Designing a minibinder for a Chitinophaga DUF1508 protein

The target is a DUF1508 domain-containing protein from Chitinophaga, possibly a single domain of it. Its sequence is: MCKFVIKTGKHHQLFFDLKTDDGTVLITSDAFHTKAACNSGIEALKAVARDDNKFERMKAATEHYYFTVKGSNGKQIAKSVLFPTPAERNAAIKSIEAEAHDAAVVEE

The starting design is a helical minibinder of 70 residues: SREEAAKERLYQLFLRYRKQHRGEFPDDEEALNAFAEAMASAENLAKLGMTAEELNDYMGDLLERVMANQ

A model of the two together, with the target as the first chain:
């Protein structure tokens, strides 16, 4: 079971993470400058979370694997952490597809 | 361009906001944050002719501009 966690970075920029129950971060959003925009980003991710076509599977130059998540408008919402194998990356995607739509939202 | 005109308009609105709220914020970063949240209301977005997404993008540029000037 995962949850969205809203956090504030430098210059009052807002981000959200999608975290597992054990505190592991799976994805982190791009920066937002208003609370309304950050909340809309979470809703946009929830809206596409069950659609495997919105997950773009990627390979980093250092033999690591990640993915990005695109909203219905085709723009990137967030990207994942690096995984050492495609299997671990793909398992993370499956967890998000199963759980993110109904995930709770908390603020730090 | 239309985008650049919108960004310049937001900058001028921020300068007015800062003047009207003189002494209320410890620095421009706090003033920018308060300005962004005020402008994000449905009423102000309609007056600006902007979507919430456009305002969010333009606020990123405004932050960079203000921080570069001190």
């Amino acid at each position: 079971m995962c949850k969205f966690v809203i956090k504030t970075g430098k210059h009052h920029q807002l981000f959200f993470d999608l975290k597992t129950d054990d505190g592991t971060v799976l994805i982190t959003s791009d920066a937002f400058h208003t609370k309304a925009a950050c909340n809309s980003g979470i809703e946009a991710l929830k809206a596409v979370a069950r659609d495997d076509n919105k997950f773009e599977r990627m390979k980093a130059a250092t033999e690591h694997y990640y993915f990005t998540v695109k909203g219905s408008n085709g723009k990137q919402i967030a990207k994942s952490v690096l995984f050492p194998t495609p299997a671990e990356r793909n398992a993370a995607i499956k967890s998000i597809e199963a759980e993110a739509h109904d995930a709770a939202v908390v603020e730090e | 361009s239309r985008e650049e005109a919108a960004k310049e308009r937001l900058y001028q609105l921020f300068l007015r906001y800062r003047k009207q709220h003189r002494g209320e914020f410890p620095d421009d970063e706090e003033a920018l944050n308060a300005f962004a949240e005020a402008m994000a209301s449905a009423e102000n977005l309609a007056k600006l002719g902007m979507t919430a997404e456009e305002l969010n993008d333009y606020m990123g540029d405004l932050l960079e501009r203000v921080m570069a000037n001190q």

The site on the target includes a loop bearing His11 and His12, a second loop running through Phe32, His33 and Thr34, and the helix that follows from Lys35, with Lys75 nearby. The binder faces it with its second and fourth helices. Every structure and binding effect here is a computed estimate, presumably reasonable but not measured. Each design is made from the best one so far, called the parent sequence, and compared with it.

Q: The binder's Glu53, in helix 4, forms a salt bridge with target Lys75. Is E53L likely to make the binder stickier toward the target?

A: Yes, it is predicted to be stickier. Leu53 rests against target Phe32, Ala37 and Ser40. Binder Ala52 also gains contact with target Ala36, while binder Leu63 leaves target His11. Covering a largely nonpolar patch seems to be worth more than the salt bridge. This design becomes the parent sequence.

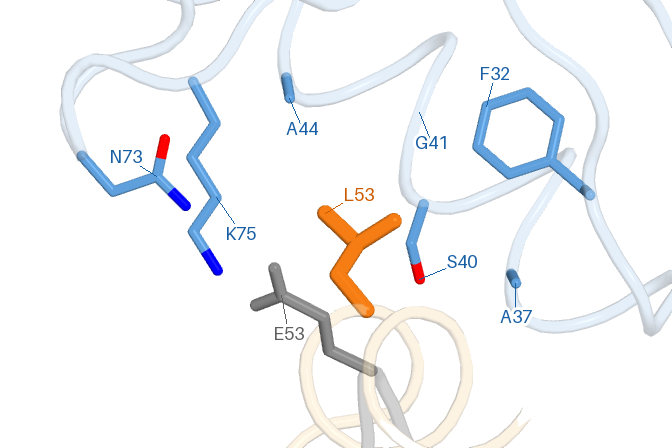
E53L, with the old side chain gray, the new one orange, and target residues including Phe32, Ala37, Ser40 and Lys75 blue. Only one of the repeated predictions is pictured each time, with dashes for its possible hydrogen bonds; some don't hold up in repeat predictions, and the text doesn't count them.

Q: Binder Asn44, in helix 3, has no steady contact with the target, and binder Leu63, in helix 4, now only grazes target His33. Following N44S and L63M, how does the binder compare with the parent sequence?

A: It is predicted to bind better. Ser44 stays off the interface, while Met63 settles against target His33. Flexible methionine may fit the ring more easily than branched leucine, but the changes come together and neither can take the credit alone. Both are carried forward.

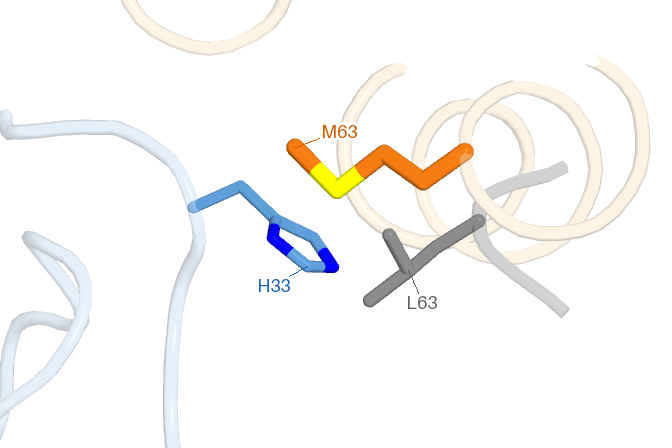
L63M beside target His33.

Q: Binder Ala42, in helix 3, makes no lasting contact with the target. Is the A42P design a poorer binder than the parent sequence?

A: No, it is modelled as about equivalent. Pro42 makes no contact either. Proline often disrupts helices, but any disturbance here apparently spares the binding face. The parent sequence keeps alanine.

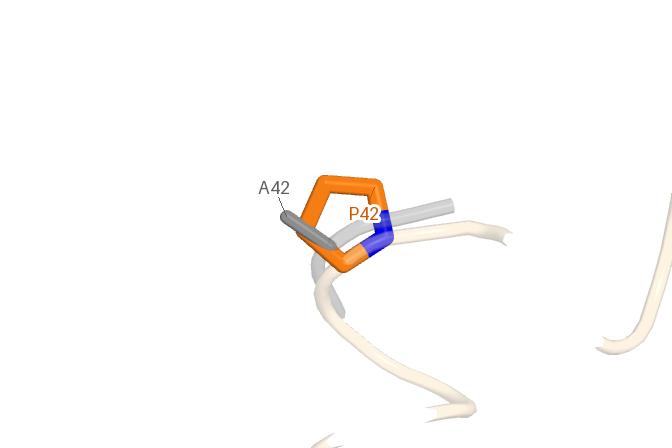
A42P, with no target residue close enough to draw.

Q: The binder's own Ala36, in helix 2, lightly brushes target His33 and Thr34. What is the expected outcome of A36L?

A: Probably greatly diminished binding, so the change is dropped. The binder can no longer be placed reliably on the target. Leucine may be too large for the gap beside the target loop: a residue with little contact does not always have room to grow.

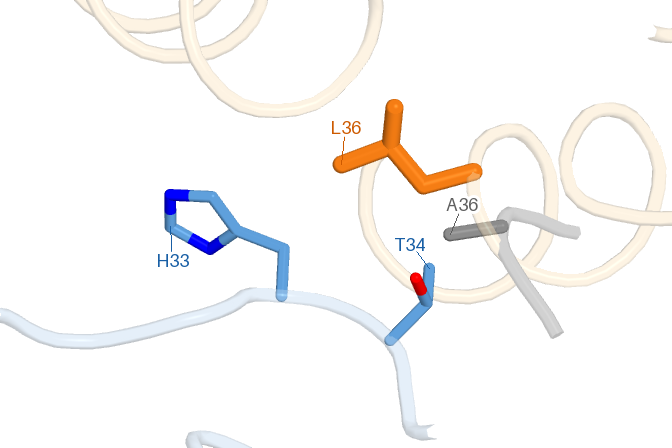
A36L beside target His33 and Thr34.

Q: Binder Glu37, in helix 2, lies against target Thr34 and hydrogen-bonds to the backbone of target Lys35. Is E37T likely to make the binder stickier?

A: No, it is predicted to be far less sticky, and no dependable bound arrangement emerges. A carboxylate suits the exposed backbone NH groups at the start of a helix, and threonine, short and neutral, probably cannot fill that role. Glu37 stays.

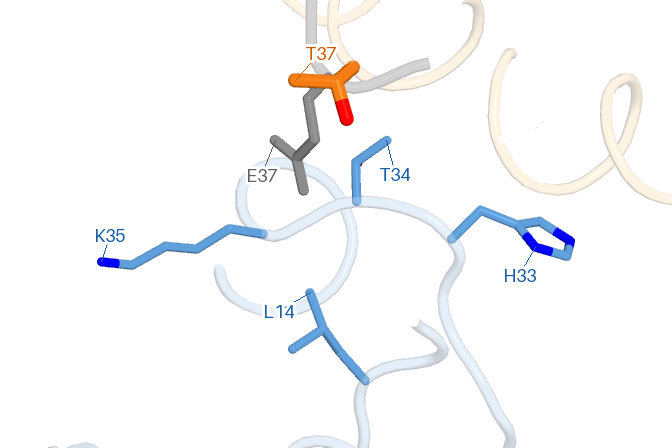
E37T with target Leu14, His33, Thr34 and Lys35.

Q: Binder Leu53 covers target Phe32, Ala37 and Ser40. Following L53T, how does binding compare with that of the parent sequence?

A: It is computed to be far worse, with the binder's placement uncertain. Threonine is shorter and more polar, and presumably covers the patch poorly. Leucine is retained.

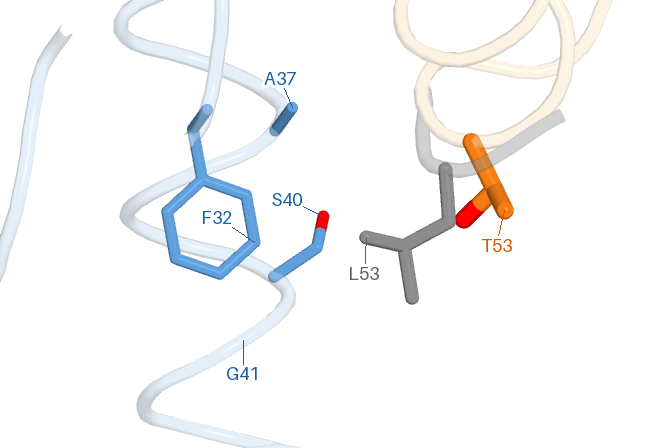
L53T with target Phe32, Ala37, Ser40 and Gly41.

Q: Binder Asn33, in helix 2, sits against target His12. Is the N33A design a poorer binder than the parent sequence?

A: No, it is predicted to be a better one. Ala33 touches the same histidine, so the contacts do not explain the gain. Alanine favors helices more than asparagine does and may steady this stretch. N33A joins the parent sequence.

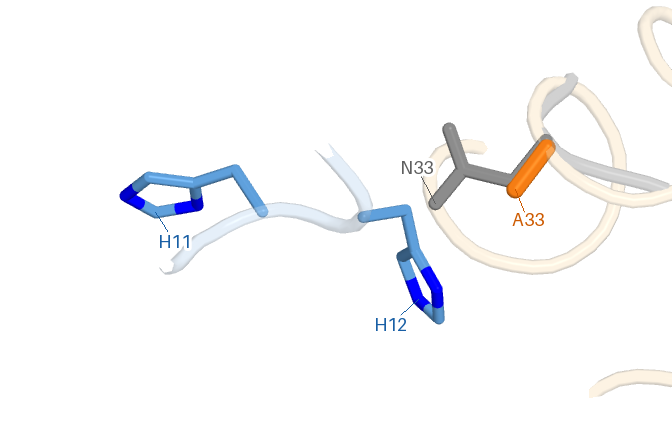
N33A near target His11 and His12.

Q: In this parent sequence, binder Ala42 still lies away from the target. What is the expected outcome of A42P now?

A: Probably unchanged binding. Pro42 again makes no steady contact. Elsewhere, binder Glu29 leans on target His11, to no evident benefit. The change is not kept.

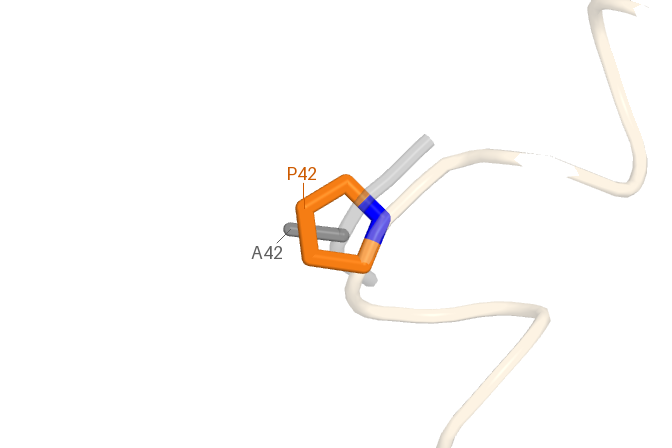
A42P, with no target residue within drawing range.

Q: Binder Glu37 touches target Thr34 and bonds to the Lys35 backbone. Binder Asn56, in helix 4, contacts target Phe32 and Ala37 and hydrogen-bonds to the backbone of target His33. Are E37K and N56S together likely to make the binder stickier?

A: No, the prediction is a far less sticky binder with no reliable docking position. Lysine reverses the charge at position 37, and serine may be too short at 56, so both backbone hydrogen bonds are plausibly lost. The share of each change is unknown, and neither is kept.

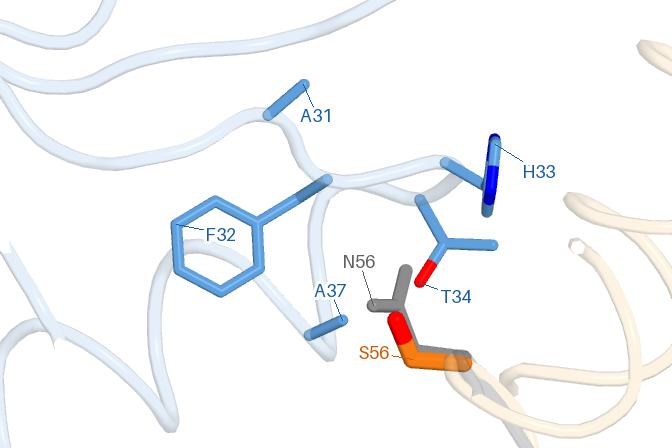
N56S, laid onto the earlier design's pose, with target Ala31, Phe32, His33, Thr34 and Ala37.

Q: Binder Ala52, in helix 4, rests on target Ala36. Following A52V, how does the binder compare with the parent sequence?

A: It is predicted to bind worse. Val52 reaches target Ala36 and Ala37, and binder Glu29 leans on target His11, but binder Leu53 loses target Phe32. The branched side chain may hold the helix away from the target, and valine is also a poorer helix former. Ala52 stays.

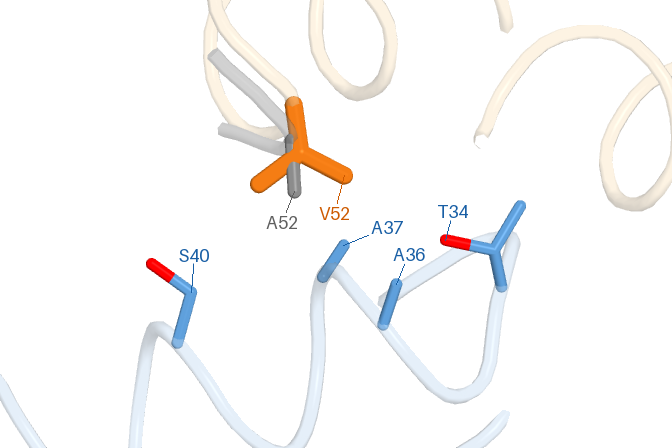
A52V with target Thr34, Ala36, Ala37 and Ser40.

Q: Binder Glu30, in helix 2, lies against target His12 and hydrogen-bonds to it, while binder Met63 contacts target His33. Is the design with E30N and M63T a poorer binder?

A: No, it is computed to be roughly equivalent. Asn30 keeps the hydrogen bond without the packing, Thr63 only skims target His33, and binder Glu29 now lies against target His11 and His12. Either both positions are tolerant or the effects offset each other. The parent sequence is unchanged.

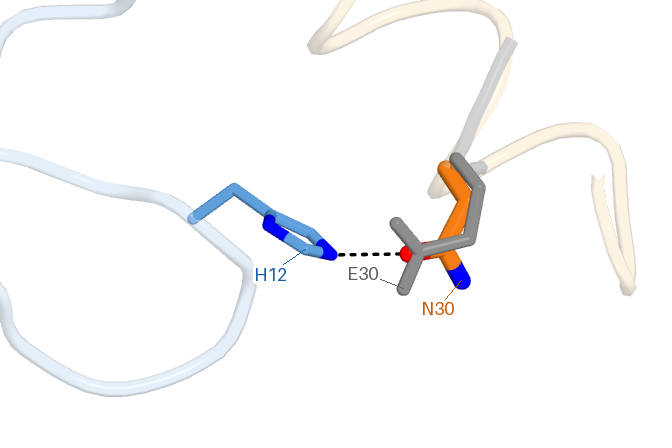
E30N beside target His12.

Q: Binder Ala40, in helix 2, sits against target Thr34. What is the expected outcome of A40F?

A: Probably much weaker binding. Phe40 touches target Thr34 and Ala37, and binder Asn56 gains a hydrogen bond to the backbone of target Ala31. However, binder Glu37 loses its backbone bond, and binder Ala52 and Leu53 lose target Ala36 and Phe32, respectively. The ring seems to act as a wedge, making its own contacts at the expense of better ones. Alanine stays.

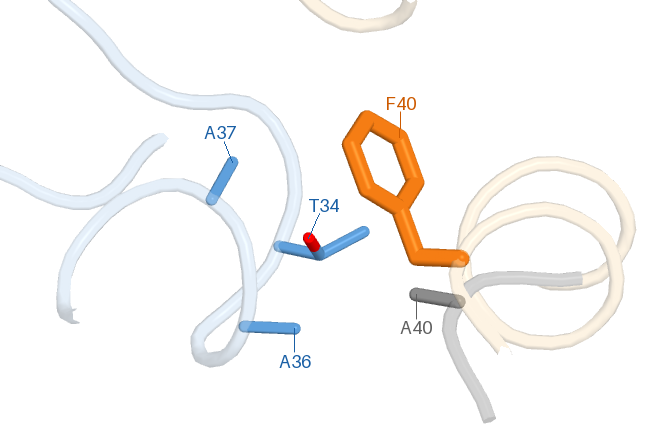
A40F with target Thr34, Ala36 and Ala37.

Q: Binder Leu53 lies on target Phe32, Ala37 and Ser40. Is L53Y likely to make the binder stickier?

A: No, it is modelled as far less sticky. Tyr53 finds no steady contact, and binder Ala52 comes off target Ala36. Taken with glutamate and threonine, this suggests that the patch prefers a medium-sized nonpolar side chain. Leucine stays.

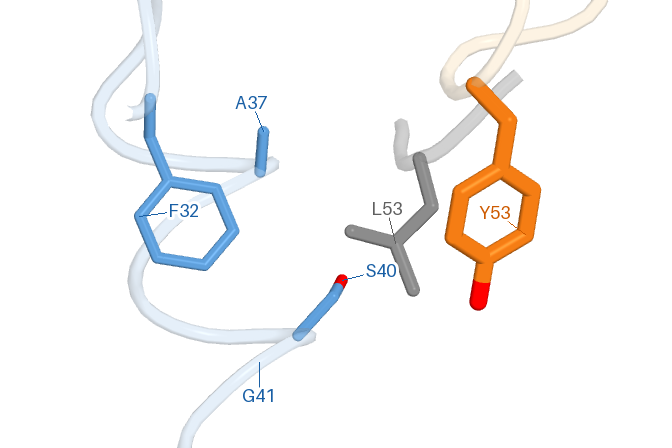
L53Y with target Phe32, Ala37, Ser40 and Gly41.

Q: Binder Ala52 meets target Ala36. Following A52W, how does the binder compare with the parent sequence?

A: It is predicted to bind far worse, and no trustworthy model of the complex results. Where valine already seems crowded, tryptophan probably cannot fit. The change is dropped.

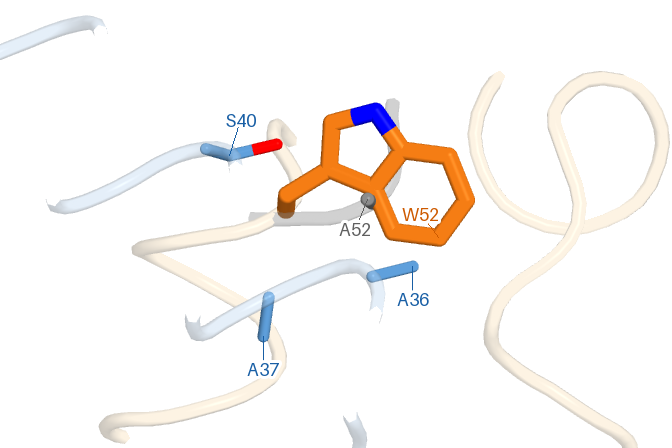
A52W with target Ala36, Ala37 and Ser40.

Q: Binder Ala52 and Met63 contact target Ala36 and His33, respectively. Is the design with A52E and M63F a poorer binder?

A: Yes, it is predicted to be far poorer. Glu52 still touches target Ala36 and adds a hydrogen bond to target Ser40, while Phe63 lies on target His11 instead of His33. Binder Glu30 loses its hydrogen bond to target His12, and binder Leu53 loses target Phe32. Either larger side chain could be shifting the binder, and neither is kept.

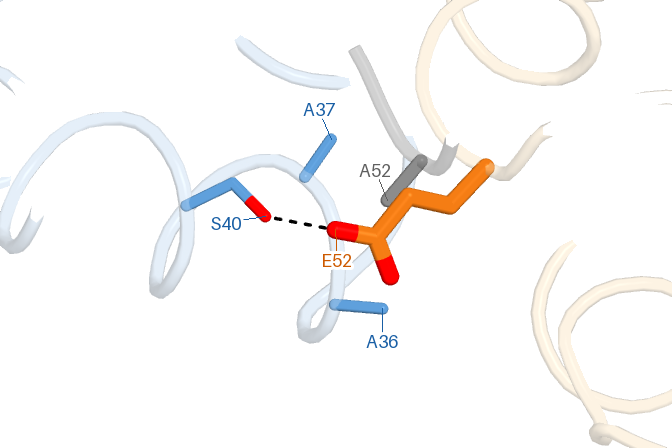
A52E with target Ala36, Ala37 and Ser40.

Q: With binder Ala52 again starting against target Ala36, what is the expected outcome of A52F?

A: Probably sharply diminished binding, with no convincing placement on the target. As with tryptophan, a nonpolar ring apparently cannot make up for a lack of room. The parent sequence stands.

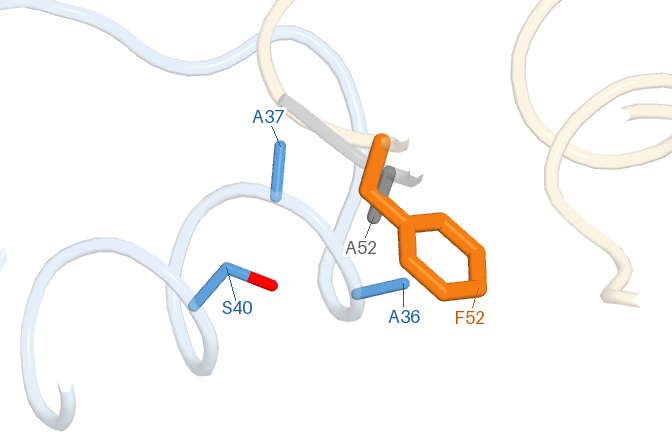
A52F with target Ala36, Ala37 and Ser40.

Q: A52Q puts a flexible, polar side chain where the binder's alanine touches target Ala36. Is it likely to make the binder stickier?

A: No, it is predicted to be less sticky, though the loss is smaller than with the rings. Gln52 still touches target Ala36, so the contacts give no clear explanation. Crowding would fit the other changes at this position. Alanine stays.

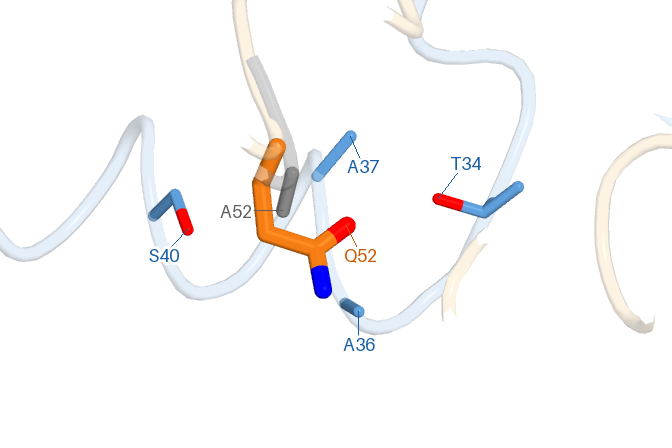
A52Q with target Thr34, Ala36, Ala37 and Ser40.

The best design overall carries N33A, N44S, E53L and L63M. It is predicted to bind far better than the start, with a confidently modelled interface. Its sequence is: SREEAAKERLYQLFLRYRKQHRGEFPDDEEALAAFAEAMASAESLAKLGMTALELNDYMGDLMERVMANQ

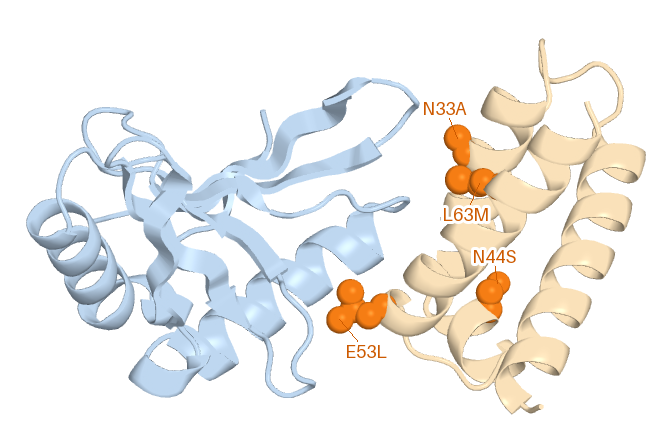
The final complex, with the target pale blue, the binder pale orange, and side chains that differ from the start as orange spheres.

Against this target, the predictions favor two helices fitted closely around the stretch from target Phe32 to Ser40. Binder position 53 does best with a medium-sized nonpolar side chain, leucine, over target Phe32 and Ala37. In the final design, target Lys75 still has a salt bridge, with binder Asp57. The predictions also favor keeping binder Glu37 for its hydrogen bond to the target backbone, and probably Asn56, although it is never changed alone.

Around these residues, alanine is favored at binder positions 33, 36, 40 and 52. Near the target's histidines, a hydrogen-bonding side chain at binder position 30 and methionine at 63 are reasonable choices, though the evidence comes from paired changes and suggests some latitude. The changes to avoid are added bulk at binder positions 36, 40 and 52, a short polar residue or tyrosine at 53, and loss of the glutamate at 37. A new contact is unlikely to help if it displaces those already holding the interface together.